Student: How does a small binder hold on to a site where oily and aromatic side chains lie among charged ones? It has to cover the first kind without stranding the second away from water. The target is the flagellar biosynthesis protein FlgN from Sphingomonadaceae, and the binder has 70 residues.

Target: MIAELSRLMTEQQIEIARGQVEINRQTQAMNLLKDRTALKEELFAAIKAREDEITFLGDPYGDHKPEALYALWKVENKAKVFFGEDVQSLVMKIGEQLKRRNDILMKIRHPKQKGDISMNDEATAAYSAIVELKDELGFAIDRYSSMGHIRMLD

Starting binder: HRRRRRLSPEELARIRAALERMLERAERDGDGDDAEAFLEFLMRDAEDDGDDDYYELIESVLSEWRRRRQ

Modelled complex:
């Protein structure tokens, strides 16, 4: 009688502890998913801001506007914490193409340099590479959302 | 490369003002440590590109910023 009740109480305590561990795991998984989703949005917004800065600079001598680059740099550093090397590599490649495109556009817009066909083709290639890399980045980030089996206890 | 050509005094002044505005905003936002690290990143990038004018400008801005934060 007493020994059987003690075993039943122990089994119930174990089951409660397992439930608490599962709730904690699901909560942590949901918080991580929220952080990754917010970071994805922030990352694409920072890339967009840098792209616009590069495209719409009105100064042919190319004054650097550090705010968009600083925002992108900060988000890239956050991405290292939340995502693996696949995302980090794509972000680095996007940064390289953004620099490449900026350098080309500054040369085209320089008063003593006229655009030539090869410079226009290179700017288009950099733009096209950025579009493709952004698409790949979206897929790479979304693979981290494969933790979509977040079970809610309710 | 664009960064290898000599920067005019006017270009340097505009870049300095932009960096100073960014740093002031970062300080108001509590981002001072990140902004300092970003300037160190820009110095490394300038060194790698061989852009001596840009490197010296950033170094000057960073030194002044560090003194102000003491």
């Amino acid at each position: 009688m007493i020994a059987e009740l003690s075993r039943l109480m122990t089994e119930q305590q174990i089951e409660i502890a397992r439930g608490q561990v599962e709730i904690n795991r699901q909560t942590q998984a949901m918080n991580l998913l929220k952080d990754r989703t917010a970071l994805k949005e922030e990352l694409f917004a920072a890339i967009k801001a840098r792209e616009d800065e590069i495209t719409f600079l009105g100064d042919p001598y190319g004054d650097h506007k550090p705010e968009a680059l600083y925002a992108l740099w900060k988000v890239e550093n956050k991405a290292k914490v939340f995502f693996g090397e696949d995302v980090q590599s794509l972000v680095m490649k996007i940064g390289e193409q953004l620099k490449r495109r900026n350098d080309i556009l500054m040369k085209i817009r320089h008063p003593k340099q006229k655009g030539d066909i090869s410079m226009n083709d290179e700017a288009t290639a950099a733009y096209s590479a950025i579009v493709e890399l952004k698409d790949e980045l979206g897929f790479a980030i979304d693979r981290y959302s494969s933790m979509g089996h977040i079970r809610m206890l309710d | 490369h664009r960064r290898r050509r000599r920067l005019s005094p006017e270009e340097l002044a505009r870049i300095r003002a932009a960096l100073e505005r960014m740093l002031e905003r970062a300080e108001r936002d509590g981002d001072g440590d990140d902004a300092e690290a970003f300037l160190e990143f820009l110095m490394r990038d300038a060194e790698d590109d061989g852009d001596d004018d840009y490197y010296e400008l950033i170094e000057s801005v960073l030194s002044e910023w560090r003194r102000r934060r003491q």

Tutor: None of these binders has been made or assayed, so every structure and outcome here is a prediction. At the start, the binder's second helix lays F38 against the target's L69, Y70 and W73, with A37 and F41 also on W73. Binder D31 and D49 form salt bridges to target K74 and K99. From the first helix, binder A18, L19 and M22 meet target P66.

Student: What does R5F/D31E do to that design?

Tutor: It outperforms the start in silico, and both swaps are kept. In the binder's N-terminal loop, R5 only grazes target Y61, whereas F5 rests against target H110 and Q113. In the second helix, E31 keeps the salt bridge to target K74 and adds a hydrogen bond to target Y70, while binder A35 loses its backbone bond to that tyrosine. A ring that can bury surface and an acid with longer reach are both plausible gains, but they arrive together.

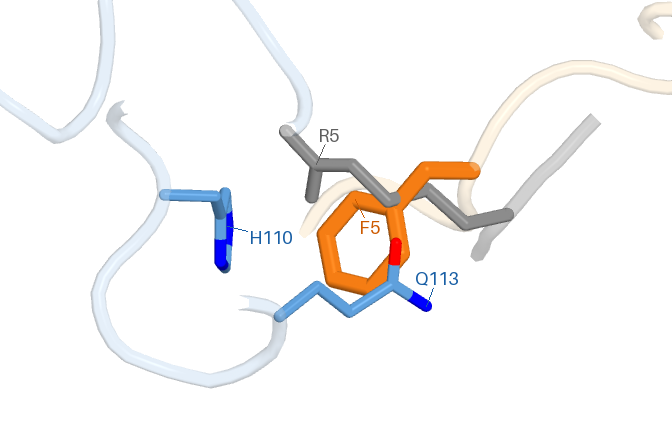
R5F near target H110 and Q113, with the old binder laid onto the new pose, the old side chain gray, the new one orange and target residues blue. Throughout, dashed lines are the polar contacts of just the one model drawn; the text counts only contacts that most of the models share.

Student: And E31K/F41W, both in the second helix?

Tutor: That design underperforms the best design so far by a wide margin in silico, with no reliable placement on the target. E31 pairs with target K74, so a lysine there would presumably turn attraction into repulsion. F41 lies on target W73, where tryptophan would need more room. This pair alone cannot separate the two effects.

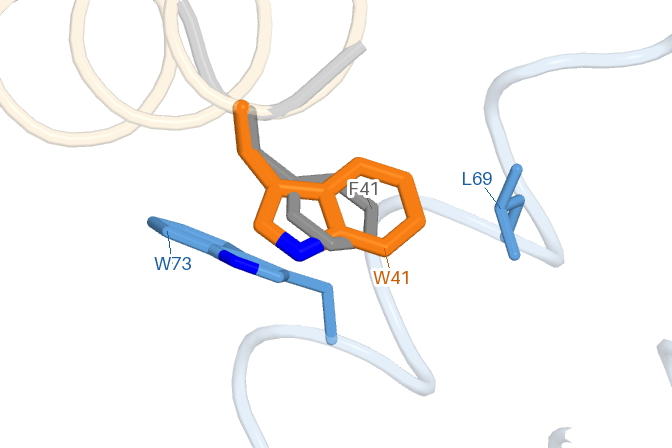
F41W near target L69 and W73, with the variant laid onto the earlier design's pose.

Student: How does F38M/F41Y fare?

Tutor: It underperforms severely in silico, and its position is uncertain. Binder F38 spans target L69, Y70 and W73, and a flexible methionine may be a poor substitute for that flat, rigid ring. F41Y also adds a hydroxyl to the ring that meets target W73, so either swap could contribute.

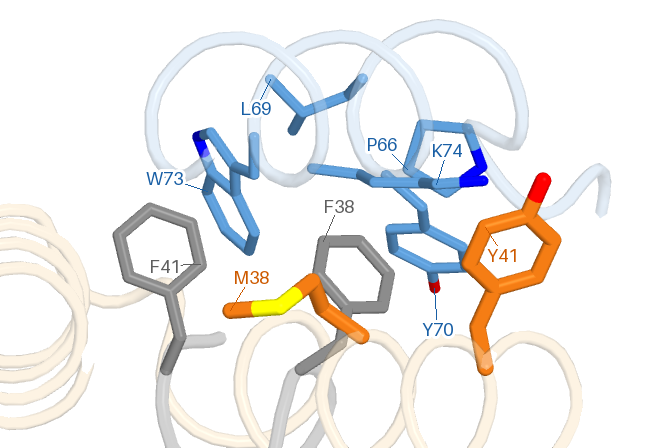
F38M/F41Y near target P66, L69, Y70, W73 and K74.

Student: What about I15E/F38D?

Tutor: In silico it falls far below the best design so far, and no dependable complex emerges. I15, in the binder's first helix, touches target H64, while F38 sits in the aromatic patch. Both become acids, and the likely difficulty is the cost of stripping water from a charge to put it against a largely nonpolar surface.

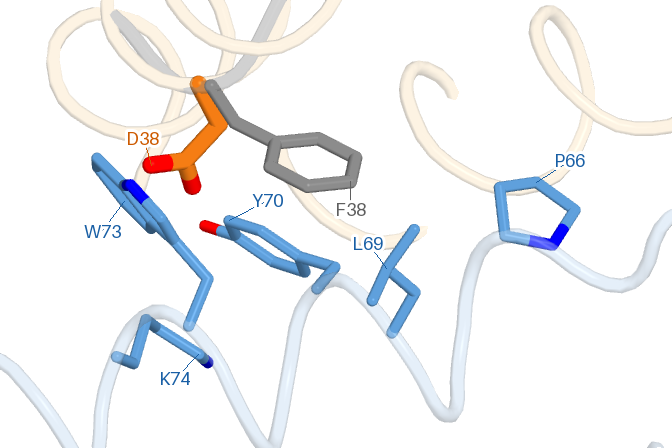
F38D near target P66, L69, Y70, W73 and K74, with the variant laid onto the earlier design's pose.

Student: Next comes F38M/F41N.

Tutor: It underperforms heavily in silico, with no trustworthy binding geometry. Both phenylalanines that meet target W73 are gone, and a small, polar asparagine offers little cover. F38M has now fared badly with two different partners, which casts suspicion on it without isolating it.

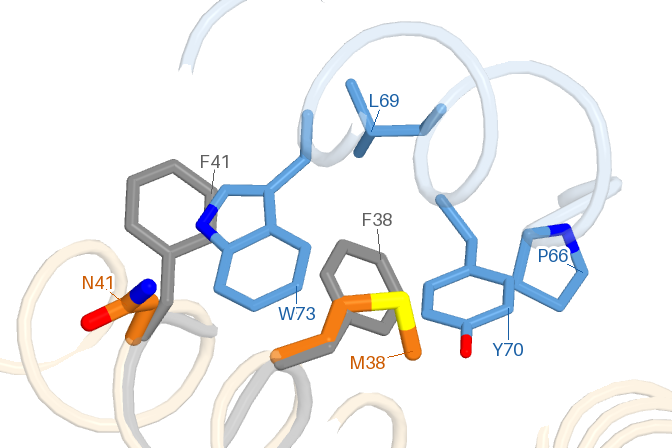
F38M/F41N near target P66, L69, Y70 and W73, with the variant laid onto the earlier design's pose.

Student: What happens with A18L/F41M?

Tutor: This design underperforms in silico, plainly though less drastically. In the first helix, A18 touches target P66, whereas L18 meets target K65. M41 still reaches target W73, and Y54 in the binder's third helix gains contact with target H64. The leucine may be too bulky, or the methionine a poorer partner for tryptophan, but the contacts do not settle it.

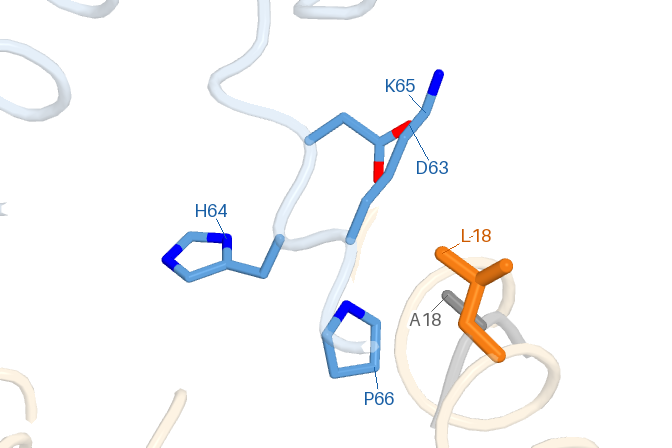
A18L near target D63, H64, K65 and P66.

Student: And R4G/M22F?

Tutor: It outperforms in silico and becomes the best design so far, carrying both swaps forward. In the first helix, M22 touches target P66, E67 and Y70, while F22 concentrates on P66 and Y70, whose rings are natural partners for an aromatic face. In the loop, R4 gives up its contact with target M106, and G4 only brushes target K107.

Elsewhere, binder R2 gains a backbone hydrogen bond to target K107, binder L7 and I15 settle against target Y61, and binder L19 leaves target P66. Glycine's flexibility may let the loop lie better, though neither swap can claim the gain alone.

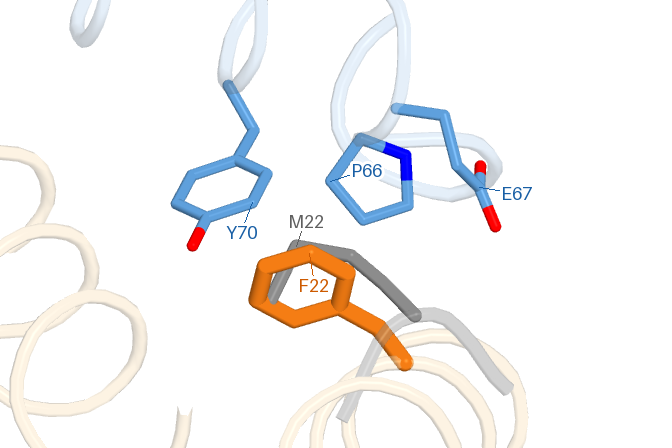
M22F near target P66, E67 and Y70.

Student: What is the result for F5M/F22S?

Tutor: It underperforms the new best design by a long way in silico. By now binder F5 lies against target M106, K107 and H110, and M5 retains only the last two. S22 touches target K65 instead of covering P66 and Y70. The loop also loses the bond from R2 to target K107 and the contact of R3 with target M106. Removing both rings seems to loosen two separate parts of the interface.

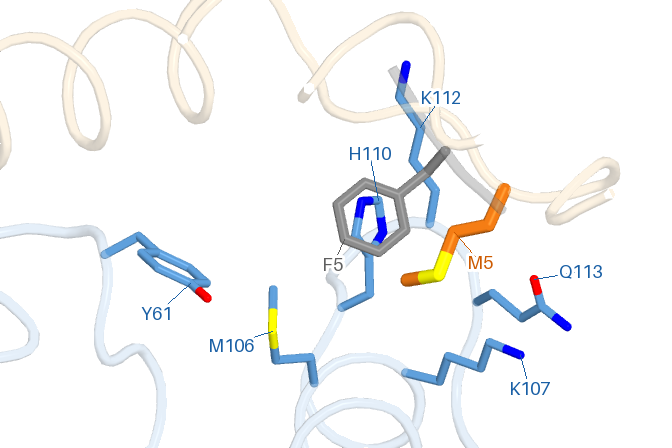
F5M near target Y61, M106, K107, H110, K112 and Q113.

Student: How about A18S/F41W?

Tutor: The design comes out level in silico, so it is not adopted. Binder A18 just skims target H64, while S18 hydrogen-bonds to its backbone. W41 keeps target W73 and also reaches L69, but binder L7 loses target Y61. New contacts evidently need not bring a net gain. Since tryptophan can fit at 41, E31K looks the likelier cause of the E31K/F41W result, although the surrounding design has changed.

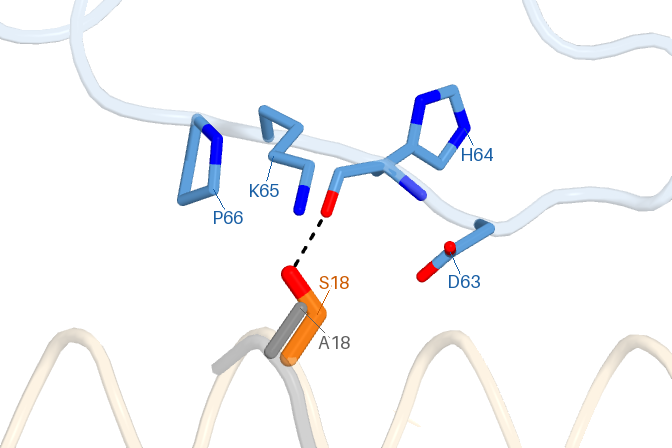
A18S near target D63, H64, K65 and P66.

Student: What does H1S/D48R change?

Tutor: It neither outperforms nor underperforms in silico, and the best design so far stands. Position 1 at the binder's tip and position 48 in its second helix have no lasting contact with the target before or after. That probably explains why even a charge reversal passes unnoticed.

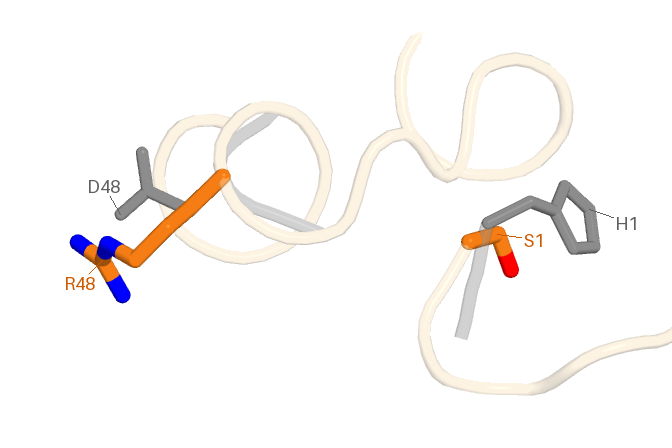
H1S/D48R, with no target residue close enough to be drawn.

Student: And D34F/D49L, in the second helix?

Tutor: The design underperforms sharply in silico and cannot be placed with confidence. Binder D34 lies against target Y70, where a phenyl ring might crowd the fit. Binder D49 sits near the like charge of target D103 but also bridges to K99, and leucine would remove the attraction along with the repulsion. More hydrophobic surface is no automatic benefit.

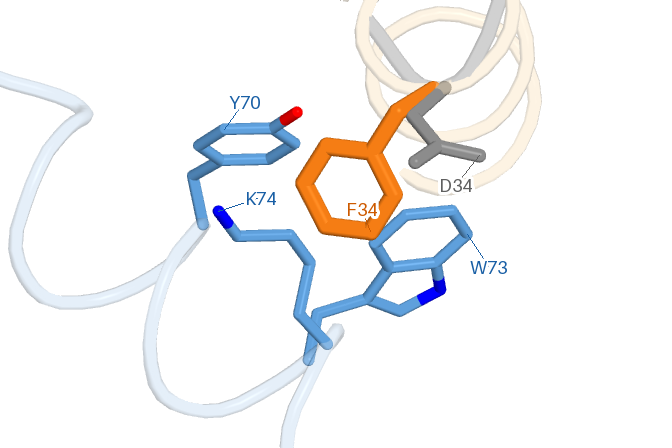
D34F near target Y70, W73 and K74, with the variant laid onto the earlier design's pose.

Student: Where does E31D/D45R land?

Tutor: About even with the best design so far in silico, so neither swap is kept. Like E31, D31 bonds to target Y70 and K74. It also rests against Y70, and binder A35 regains its backbone bond there. Further along the helix, D45 bridges to target K99, whereas R45 still touches it but puts positive charge near target K99 and R50. Either acid seems to serve at 31, and the bridge from 45 may be dispensable, unless a gain and a loss cancel.

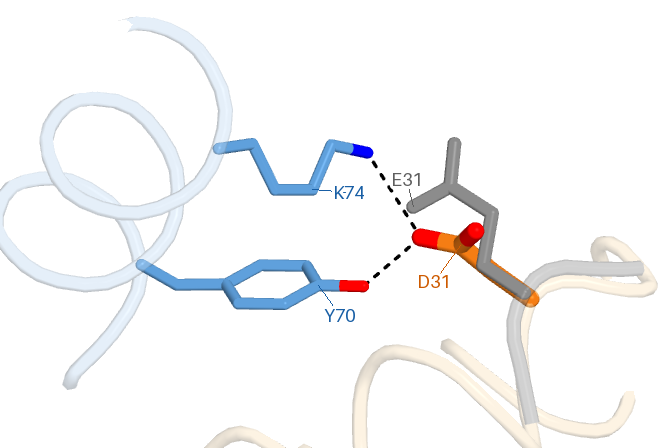
E31D near target Y70 and K74.

Student: What about R25Q/A37V?

Tutor: In silico it makes no clear difference, and the best design so far stays. In the first helix, Q25 gives up the salt bridge that R25 makes with target E67. In the second, V37 touches target W73 as alanine does. Binder R14 and L19 pick up target Y61 and P66 respectively, while binder L7 loses Y61. The bridge may be worth little, as is common near water, or the new contacts may offset its loss.

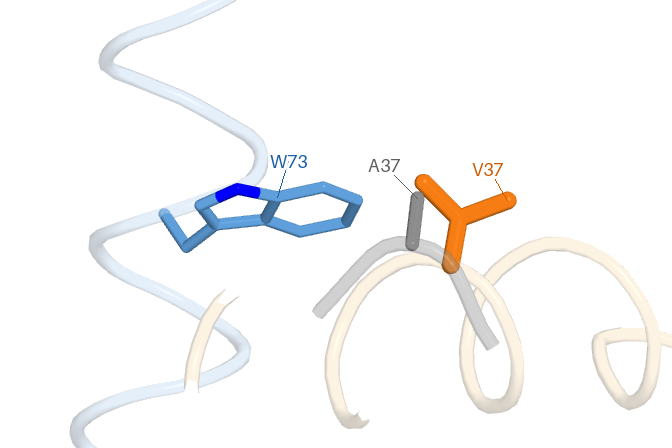
A37V near target W73.

Student: How does F22M/F38G do?

Tutor: It underperforms greatly in silico, with no credible docked arrangement. Binder F22 and F38 both cover target P66 and Y70, and F38 also reaches L69 and W73. Earlier designs sit on the target with methionine at 22, so suspicion falls mainly on G38, which would leave a gap and could destabilize its helix.

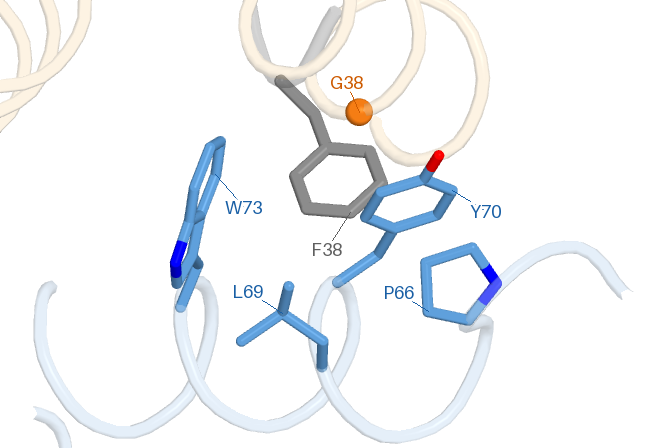
F38G near target P66, L69, Y70 and W73.

Student: And F5S/A37F?

Tutor: That design plainly underperforms in silico, and the binder shifts on the target. S5 holds none of the contacts that F5 makes with target M106, K107 and H110, while F37 still meets target W73. As with F5M/F22S, binder R2 and R3 lose their hold on target K107 and M106. This suggests that F5 anchors its loop, though the added bulk at 37 could also drive the shift.

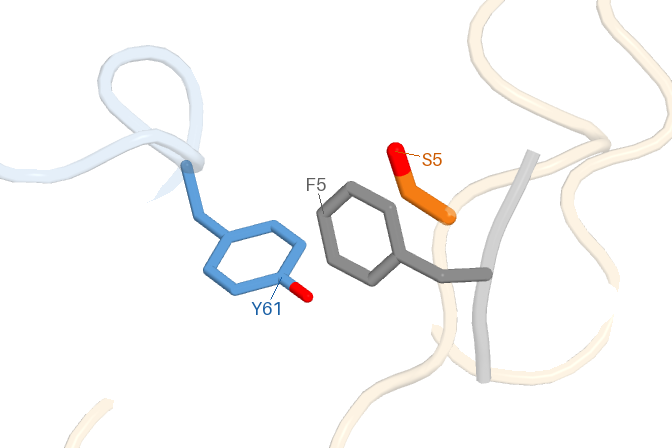
F5S near target Y61, with the old binder laid onto the new pose.

Student: What comes of E31I/Y54F?

Tutor: It underperforms by a large margin in silico, leaving the binder's placement in doubt. Isoleucine can make neither the hydrogen bond to target Y70 nor the salt bridge to K74. Binder Y54 has no stable target contact in the best design so far, so losing the acid is the likelier cause, although an effect on the binder's own fold is possible.

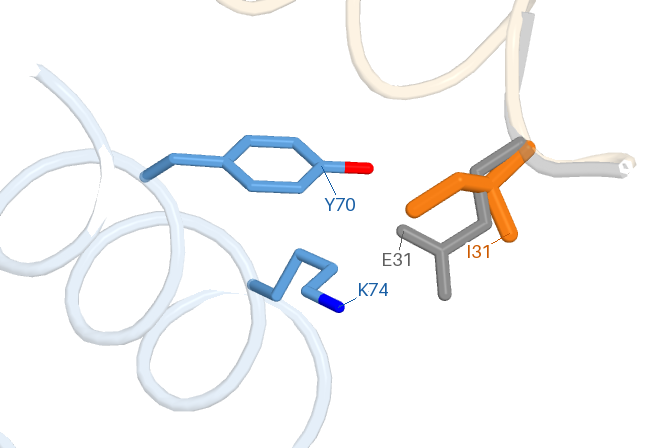
E31I near target Y70 and K74, with the variant laid onto the earlier design's pose.

Student: And A18L/A37I?

Tutor: In silico this design underperforms badly, and no convincing complex forms. Binder A18 lies lightly against target H64 and binder A37 against target W73, so enlarging both may prop the helices away from the surface. Both designs with L18 lose ground, as do those with isoleucine or phenylalanine at 37, but always alongside another swap.

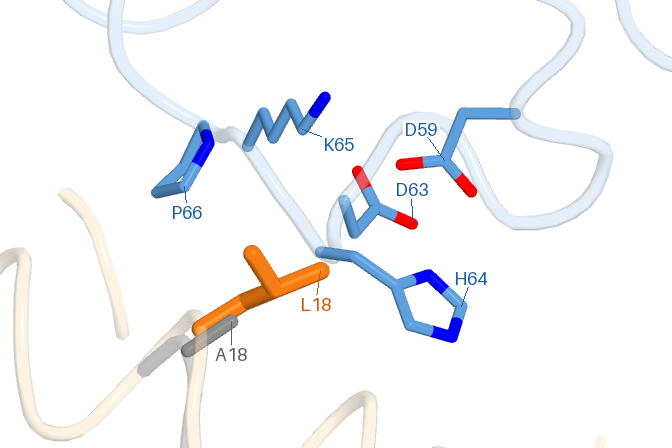
A18L near target D59, D63, H64, K65 and P66, with the variant laid onto the earlier design's pose.

Student: Which design is best overall?

Tutor: The one carrying R4G/R5F/M22F/D31E. It far outperforms the start in silico, and its interface is predicted with confidence.

Final binder: HRRGFRLSPEELARIRAALERFLERAERDGEGDDAEAFLEFLMRDAEDDGDDDYYELIESVLSEWRRRRQ

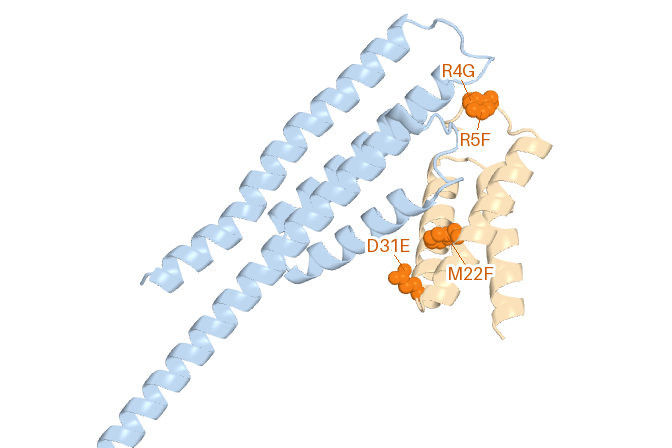
The whole final complex, with the target pale blue, the binder pale orange and the side chains that differ from the start as orange spheres.

Student: So what does this target want from a binder?

Tutor: The predictions favor aromatic cover over the target's P66, L69, Y70 and W73, supplied by binder F38 and F22, with phenylalanine or tryptophan at 41. They also favor F5 against target M106, K107 and H110, in a loop with glycine at 4. At the edge, they favor an acid at binder 31 for target K74 and Y70, and keeping D34 and D49 by target Y70 and K99. Small side chains suit binder 18 and 37, while 1, 25, 45 and 48 appear more tolerant.

The predictions count against replacing F38, removing the rings at 5 and 22, putting a basic or oily residue at 31, making 34 and 49 hydrophobic together, or adding much bulk at 18 and 37. Because every swap comes paired with another, each of these single-position preferences remains an inference.